# Substitutions in a nanobody against a Cx9C motif protein

The target is Cx9C motif-containing protein 4, mitochondrial, from Agaricomycetes.

Target sequence: MPKVRSIPQKSPPPQPTHSLLSQNPEACQTEACDLQSCLGKNTYTPEKCEHHLKRLYLCCQKMHKEGGDKAQSTACPQSNVVTRWLKDHP

Starting nanobody, numbered sequentially along the chain: QVQLQESGGGLVQAGDSLRLSCTTSGSGSSILAMGWFRQAPGEEREFGASIFFITFTNYADSVKGRFTISRDNAKNTVYLQMNSLKAEDTAVYYCAALAIGPKRFSIRWTYWGQGTQVTVSS

Modelled complex:
């Protein structure tokens, strides 16, 4: 009767086939890391990193469009902030 | 408009710890990061530490492992915990905000505090 998926925890539920952290990476983390790396290399000239900010915000916009109200990422501002910035920087 | 106010500077001895605070007011949704810069007499202002709007932090190599930046969003305050202070850390410390700029520039360290003096004696 025990089955499942990982866990056997209870039910192994989730199931020991893979780690919880690796199954749900937050959206846009690669783009956020690229922006952070750029800002770390260009601390005095952050304007050089604008293309990384745009890439991040395009990723965030896609996440908001596809996931609706429930889609969130620690890498992304709220949808209205992203939308306004992209409108101002076509 | 964003206004930044530093506090917590002072005179300490080498090896001591000190915590700086930076309170923001009037901030809008255009802030990407908060940071600390410092300027010793006769030197250019140099980067110390920053904290991004998500939990990412960056440190200059000269302070890594000794300084920690953190924030308390409920108080609109960013902190710089400075441990194992050295005479070379003597400087005016400035809080700054990395803002998404107006039409002319996209990203800049636009807002700055007045600075707080940290002096580390031997």
């Amino acid at each position: 009767m025990p089955k499942v998926r990982s866990i056997p925890q209870k039910s192994p539920p989730p199931q020991p086939t893979h780690s919880l952290l690796s199954q749900n990476p937050e959206a846009c983390q690669t783009e956020a890391c690229d922006l952070q790396s750029c800002l770390g290399k260009n601390t005095y000239t952050p304007e050089k990193c604008e293309h990384h900010l745009k890439r991040l915000y395009l990723c965030c916009q896609k996440m908001h469009k596809e996931g609706g109200d429930k889609a969130q990422s620690t890498a992304c501002p709220q949808s209205n902030v992203v939308t306004r910035w992209l409108k101002d920087h076509p | 408009q964003v206004q930044l106010q530093e506090s917590g500077g002072g005179l300490v001895q080498a090896g001591d710890s000190l915590r700086l605070s930076c309170t923001t007011s009037g901030s809008g949704s255009s802030i990407l990061a908060m940071g600390w810069f410092r300027q010793a007499p006769g030197e250019e202002r140099e980067f110390g530490a920053s904290i991004f709007f998500i939990t990412f932090t960056n440190y200059a190599d000269s302070v890594k492992g000794r300084f920690t930046i953190s924030r308390d969003n409920a108080k609109n305050t960013v902190y710089l915990q400075m441990n194992s202070l050295k005479a070379e850390d003597t400087a005016v410390y400035y809080c700054a905000a990395l803002a998404i700029g107006p039409k002319r520039f996209s990203i800049r360290w636009t807002y700055w505090g007045q600075g707080t003096q940290v002096t580390v004696s031997s």

All structures and effects described here are computed, with each design judged at its predicted interface, and none has been measured.

## Trial 1: L32Q

The substitution L32Q, in CDR1, makes a poorer predicted binder than the starting design. The binder's Leu32 rests against Leu53 in a target helix, and a polar amide is probably ill suited to that nonpolar partner. The variant cannot be placed reliably on the target, so the glutamine's contacts are unknown. Leu32 stays.

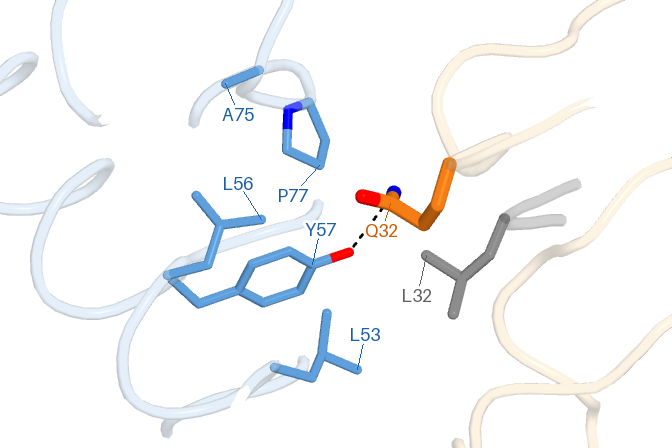
L32Q near target Leu53, Leu56 and Tyr57, with the old side chain gray, the new one orange and target residues blue. Each close-up shows one of several predicted models, with close polar atoms joined by dashes; only those that persist from model to model count as bonds in the text.

## Trial 2: W109Y

Predicted affinity falls with W109Y, in CDR3. The binder's Trp109 hydrogen-bonds to the backbone of Thr43, in a target loop. Tyrosine can also donate a hydrogen bond, but from a different point on a smaller ring system, which may not suit this partner. No dependable pose is available to check that idea, and Trp109 is retained.

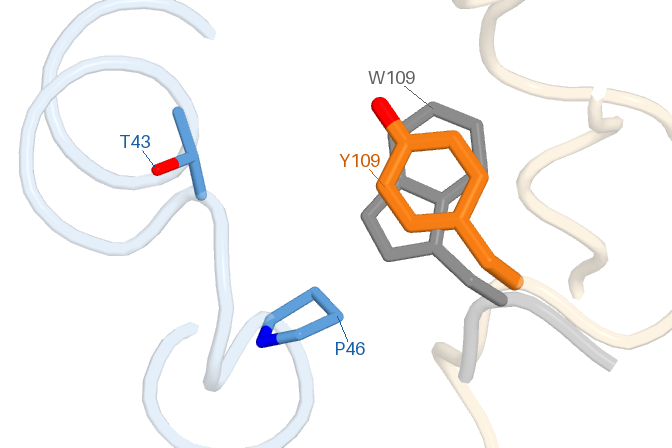
W109Y beside target Thr43 and Pro46.

## Trial 3: L32E and F52Y

Together, L32E and F52Y are predicted to be strongly deleterious. The original side chains both meet target leucines: Leu32 touches Leu53, and Phe52 in CDR2 touches Leu39. Bringing a charge and a hydroxyl to these surfaces probably costs favorable contacts with water, but the pose is uncertain and neither substitution can be blamed alone. The starting design remains the running best.

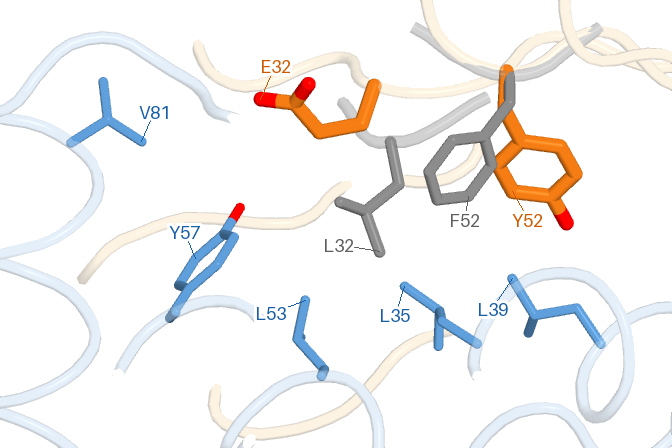
L32E and F52Y laid onto the earlier design's pose, near target Leu35, Leu39 and Leu53.

## Trial 4: F52L and I107L

Combining F52L with I107L gives a better predicted binder. Where Phe52 touched target Leu39, Leu52 also reaches Leu35 and Gln36 along the same helix. In CDR3, Leu107 keeps the isoleucine's contact with target Pro46, gives up Leu53, and makes backbone hydrogen bonds to Glu47 and Glu50.

Nearby, binder Phe53 gains target Leu56, while binder Ile54 and Ser106 lose their packing with Ala75 and Glu50, respectively. The new side-chain shapes may let both loops settle more closely, though their contributions cannot be separated. Both substitutions enter the running best.

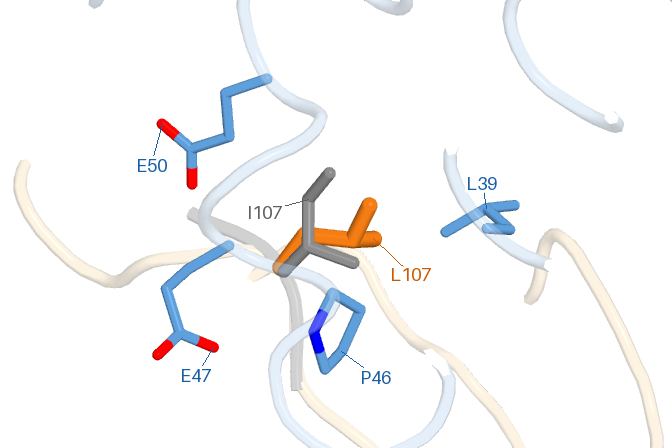
I107L near target Pro46, Glu47 and Glu50, with the old binder laid onto the new pose.

## Trial 5: S106A

With S106A, predicted affinity rises. Serine and alanine at this CDR3 position both only graze target Glu47 and Glu50, but the neighboring binder residue Leu107 now lies against Glu50. Removing a hydroxyl that no longer has a firm partner may allow a closer approach. Ala106 is carried forward.

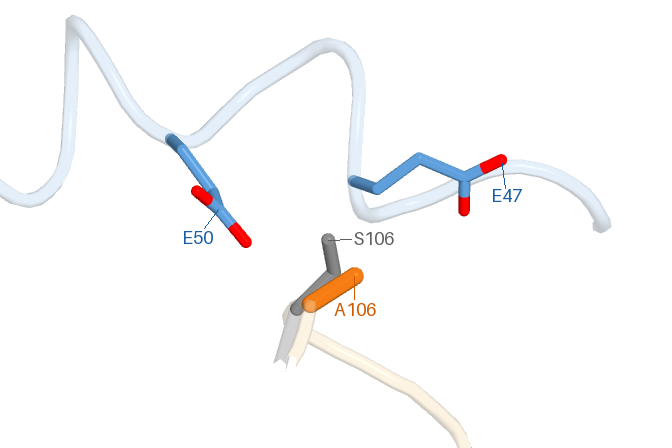
S106A beside target Glu47 and Glu50.

## Trial 6: F56Y

F56Y, in CDR2, is predicted to be neutral. Both rings cover Ala32, Cys33 and Gln36 on a target helix, and the tyrosine adds a hydrogen bond to target Gln29. That bond may do little more than replace bonds to water. The running best keeps Phe56.

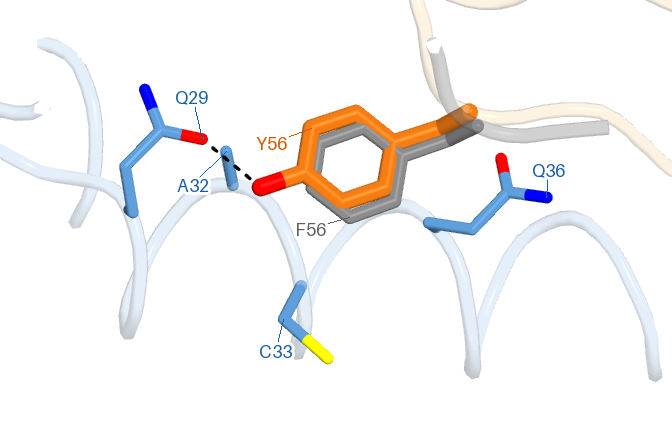
F56Y with target Gln29, Ala32, Cys33 and Gln36.

## Trial 7: T55R

The CDR2 substitution T55R is predicted to diminish binding. Thr55 has no persistent target contact, whereas arginine forms a salt bridge with target Glu26. Binder residues 105 to 107 also gain contacts, so the contacts do not explain the decline. One possibility is that desolvating and restraining the long, charged side chain costs more than the bridge returns. Thr55 stays.

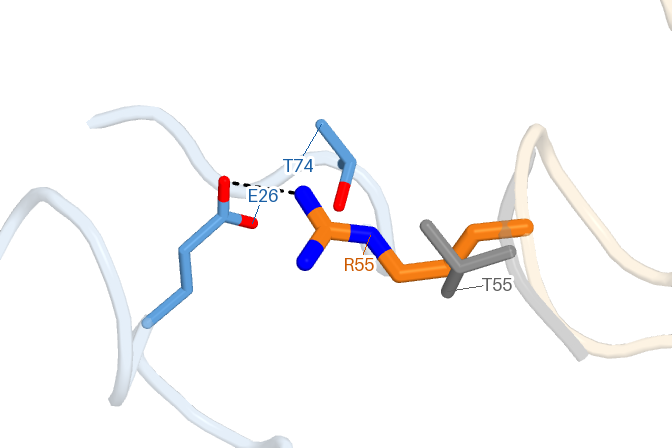
T55R near target Glu26 and Thr74.

## Trial 8: L52F and F56K

Predicted affinity is much lower with L52F and F56K. The restored Phe52 touches target Gln36 and Leu39 but misses Leu35. Lys56 keeps Gln36 but abandons Ala32 and Cys33, plausibly because a flexible, charged chain cannot replace a flat ring.

Binder Thr57 loses its backbone hydrogen bond to Gln36, and binder Ile54 trades Thr74 for Ala32. Although binder Ile100 gains target Leu53, CDR2 appears less well seated. Either substitution could be responsible, and neither is kept.

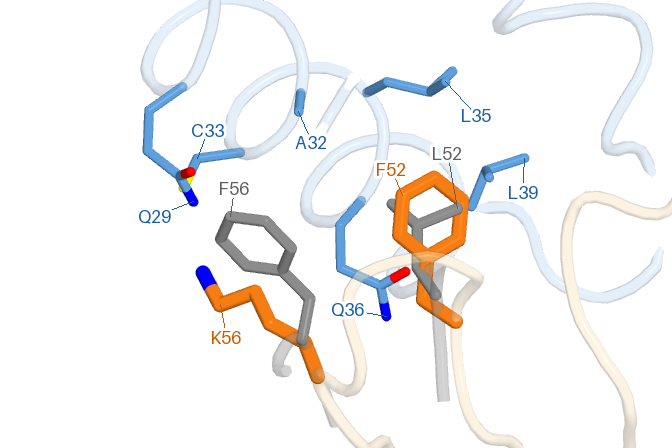
L52F and F56K near target Ala32, Cys33, Leu35, Gln36 and Leu39.

## Trial 9: F56I

F56I yields a far poorer predicted binder. Isoleucine still meets target Ala32 and Gln36 but no longer Cys33. Binder Ile100 gains target Leu53, while the framework residue Phe47 loses its packing with target Tyr44. Since tyrosine is tolerated at position 56, the site seems to need the breadth of an aromatic ring as well as a nonpolar surface. Phe56 remains.

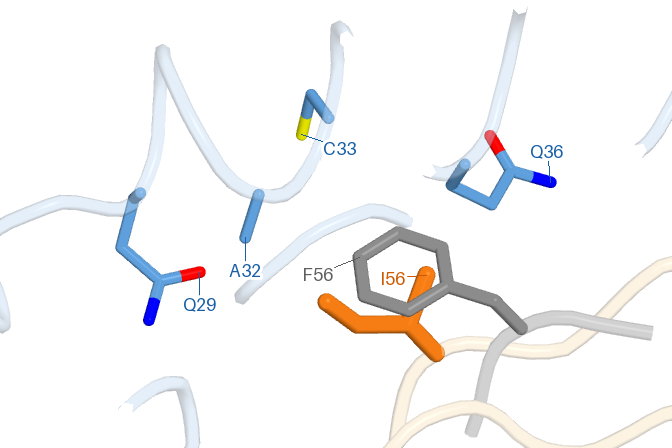
F56I beside target Ala32, Cys33 and Gln36.

## Trial 10: L52I and R108F

Pairing L52I with R108F is predicted to diminish binding sharply. Ile52, branched nearer its backbone than leucine, retains target Gln36 and Leu39 but loses Leu35. In CDR3, the salt bridge from Arg108 to target Glu47 gives way to a phenylalanine that only brushes Pro46 and Glu47.

Binder Asn58 gains hydrogen bonds to Gln36, but Ile54 leaves target Thr74 and Leu107 leaves target Glu50. Poorer shape and lost charge pairing are both plausible causes. The running best is unchanged.

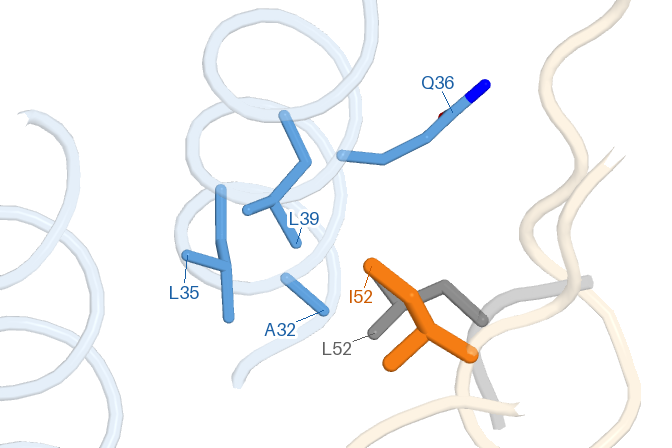
L52I near target Leu35, Gln36 and Leu39.

## Trial 11: K103H

Predicted affinity is lower with K103H, in CDR3. Both side chains make only glancing contact with target Asp88 and His89, so the contacts offer no clear explanation. Lysine's positive charge may attract Asp88 in a way that a mostly neutral histidine cannot. Lys103 is retained.

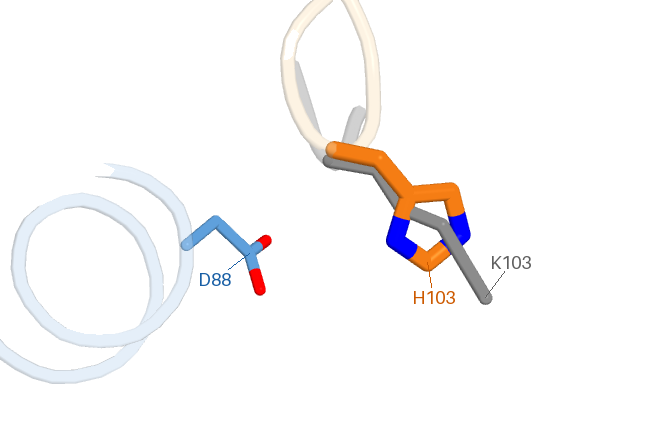
K103H beside target Asp88.

## Trial 12: F53L and K103G

F53L with K103G makes a much poorer predicted binder. The binder's Phe53, in CDR2, spans target Leu56 on a helix and Thr74 and Ala75 on a loop, whereas the smaller leucine holds only Ala75. Gly103 loses the lysine's light touch on target Asp88, and binder Leu107 exchanges Glu50 for Cys49. Lost bulk, lost charge and a more flexible CDR3 could all contribute. Both substitutions are discarded.

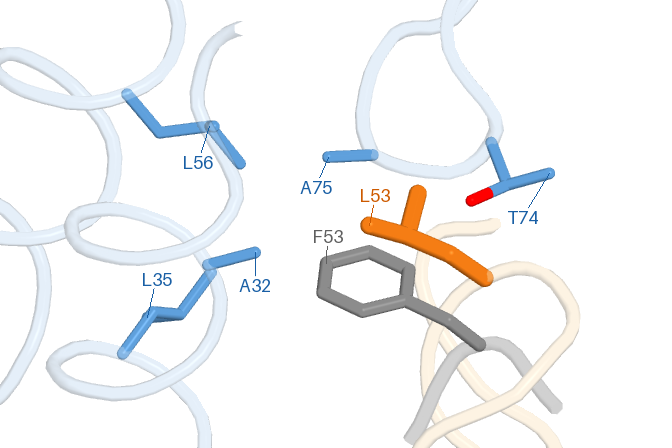
F53L near target Leu56, Thr74 and Ala75.

## Trial 13: F53I

On its own, F53I is predicted to be strongly deleterious. Isoleucine loses target Leu56, Thr74 and Ala75 and merely skims Pro77. Binder Leu52 also loses Leu35 and binder Leu107 loses Glu50, and fresh contacts with target Ala75 and Leu53 apparently fail to compensate. As with leucine, a smaller aliphatic side chain seems unable to bridge helix and loop. Phe53 stays.

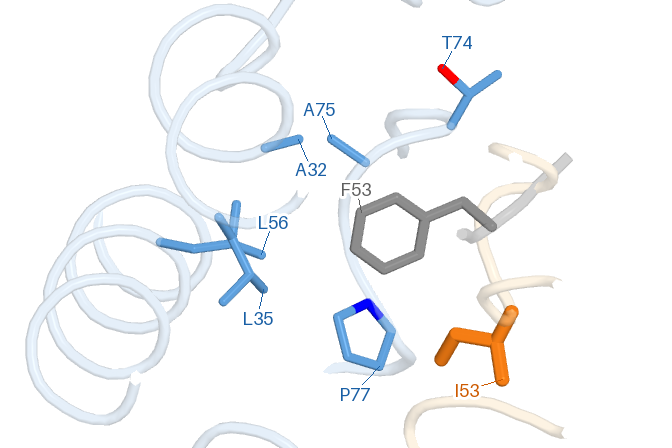
F53I among target Leu56, Thr74, Ala75 and Pro77.

## Trial 14: P102T

P102T, in CDR3, is predicted to boost binding. The proline has no lasting target contact, and threonine only grazes target Asp88 and His89. The clearer changes lie elsewhere: binder Ile100 gains target Leu53 and a backbone hydrogen bond to Trp85, and binder Leu32 reaches target Leu35. Releasing proline's constraint on the backbone may let CDR3 fit better. Thr102 joins the running best.

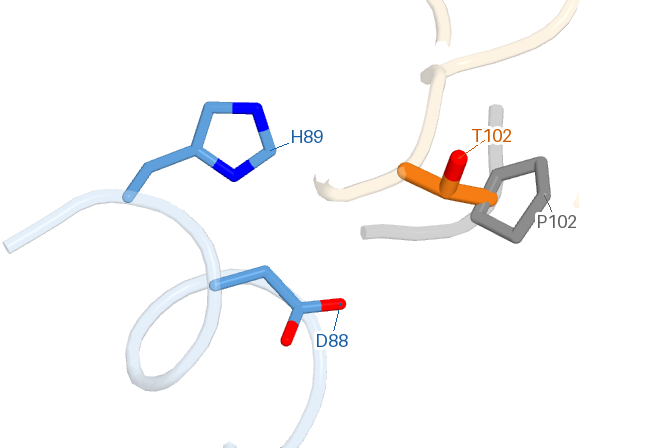
P102T near target Asp88 and His89.

## Trial 15: S30N

Predicted affinity falls with S30N, in CDR1. Neither side chain holds a stable contact with the target, so the effect is probably indirect, perhaps through loop shape. Binder Leu32 loses target Leu35, and binder Leu107 gains Leu53 but loses its packing and hydrogen bond with Glu50. Ser30 is kept.

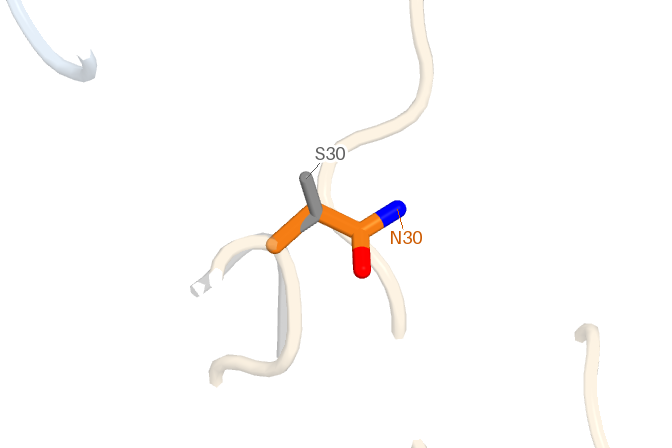
S30N with the old binder laid onto the new pose and no target residue close enough to draw.

## Trial 16: F56Y

In the design that now carries Thr102, F56Y leaves predicted affinity about the same. Tyrosine again preserves the contacts with target Ala32, Cys33 and Gln36 and hydrogen-bonds to Gln29, while binder Leu107 picks up target Leu53. The ring appears to matter more than the hydroxyl, and the running best retains Phe56.

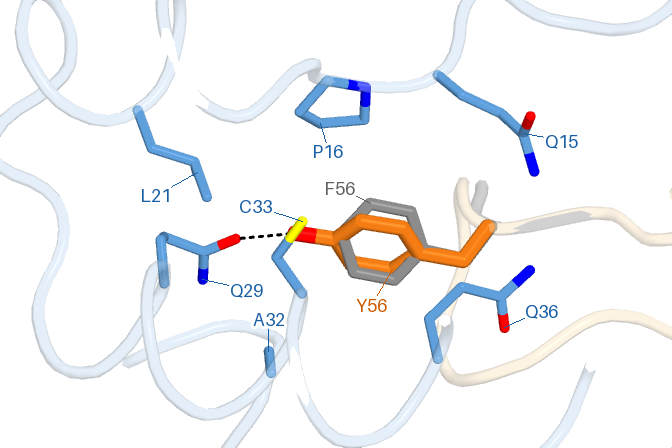
F56Y near target Gln29, Ala32, Cys33 and Gln36, with the old binder laid onto the new pose.

## The resulting design

The best design overall comes from trial 14 and carries F52L, P102T, S106A and I107L. It is a far better predicted binder than the starting nanobody, and its interface is modelled with confidence.

Final sequence: QVQLQESGGGLVQAGDSLRLSCTTSGSGSSILAMGWFRQAPGEEREFGASILFITFTNYADSVKGRFTISRDNAKNTVYLQMNSLKAEDTAVYYCAALAIGTKRFALRWTYWGQGTQVTVSS

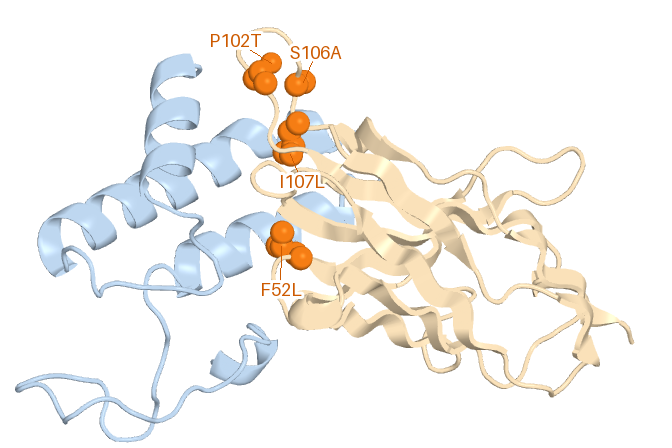
The final complex, with the target pale blue, the binder pale orange and the side chains that differ from the start as orange spheres.

## What this target wants from a binder

The predictions favor closely fitted nonpolar side chains against the target's helices. Binder position 32 suits leucine, facing target Leu35 and Leu53. Aromatic rings are preferred at binder position 53, bridging target Leu56 and the Thr74–Ala75 loop, and at position 56, where phenylalanine or tyrosine covers target Ala32, Cys33 and Gln36. Leucines at binder positions 52 and 107 are favored as a pair, the former along target Leu35, Gln36 and Leu39, the latter beside Pro46 with backbone hydrogen bonds to Glu47 and Glu50.

In CDR3, the predictions also favor tryptophan at 109 for the target's Thr43 backbone, lysine at 103 near target Asp88, alanine at 106 and threonine over proline at 102. Binder Phe37 and Phe47 meet target Tyr44, Leu98 meets Leu39 and Pro46, and Ile100 meets Leu53, Tyr57 and Trp85, although these binder positions are never varied.

The predictions weigh against polar side chains at binder position 32, aliphatic replacements for the rings at 53 and 56, and asparagine at 30. They also give no reason to add a polar contact for its own sake: the hydrogen bond from Tyr56 brings no predicted gain, and the salt bridge from Arg55 comes with a predicted loss.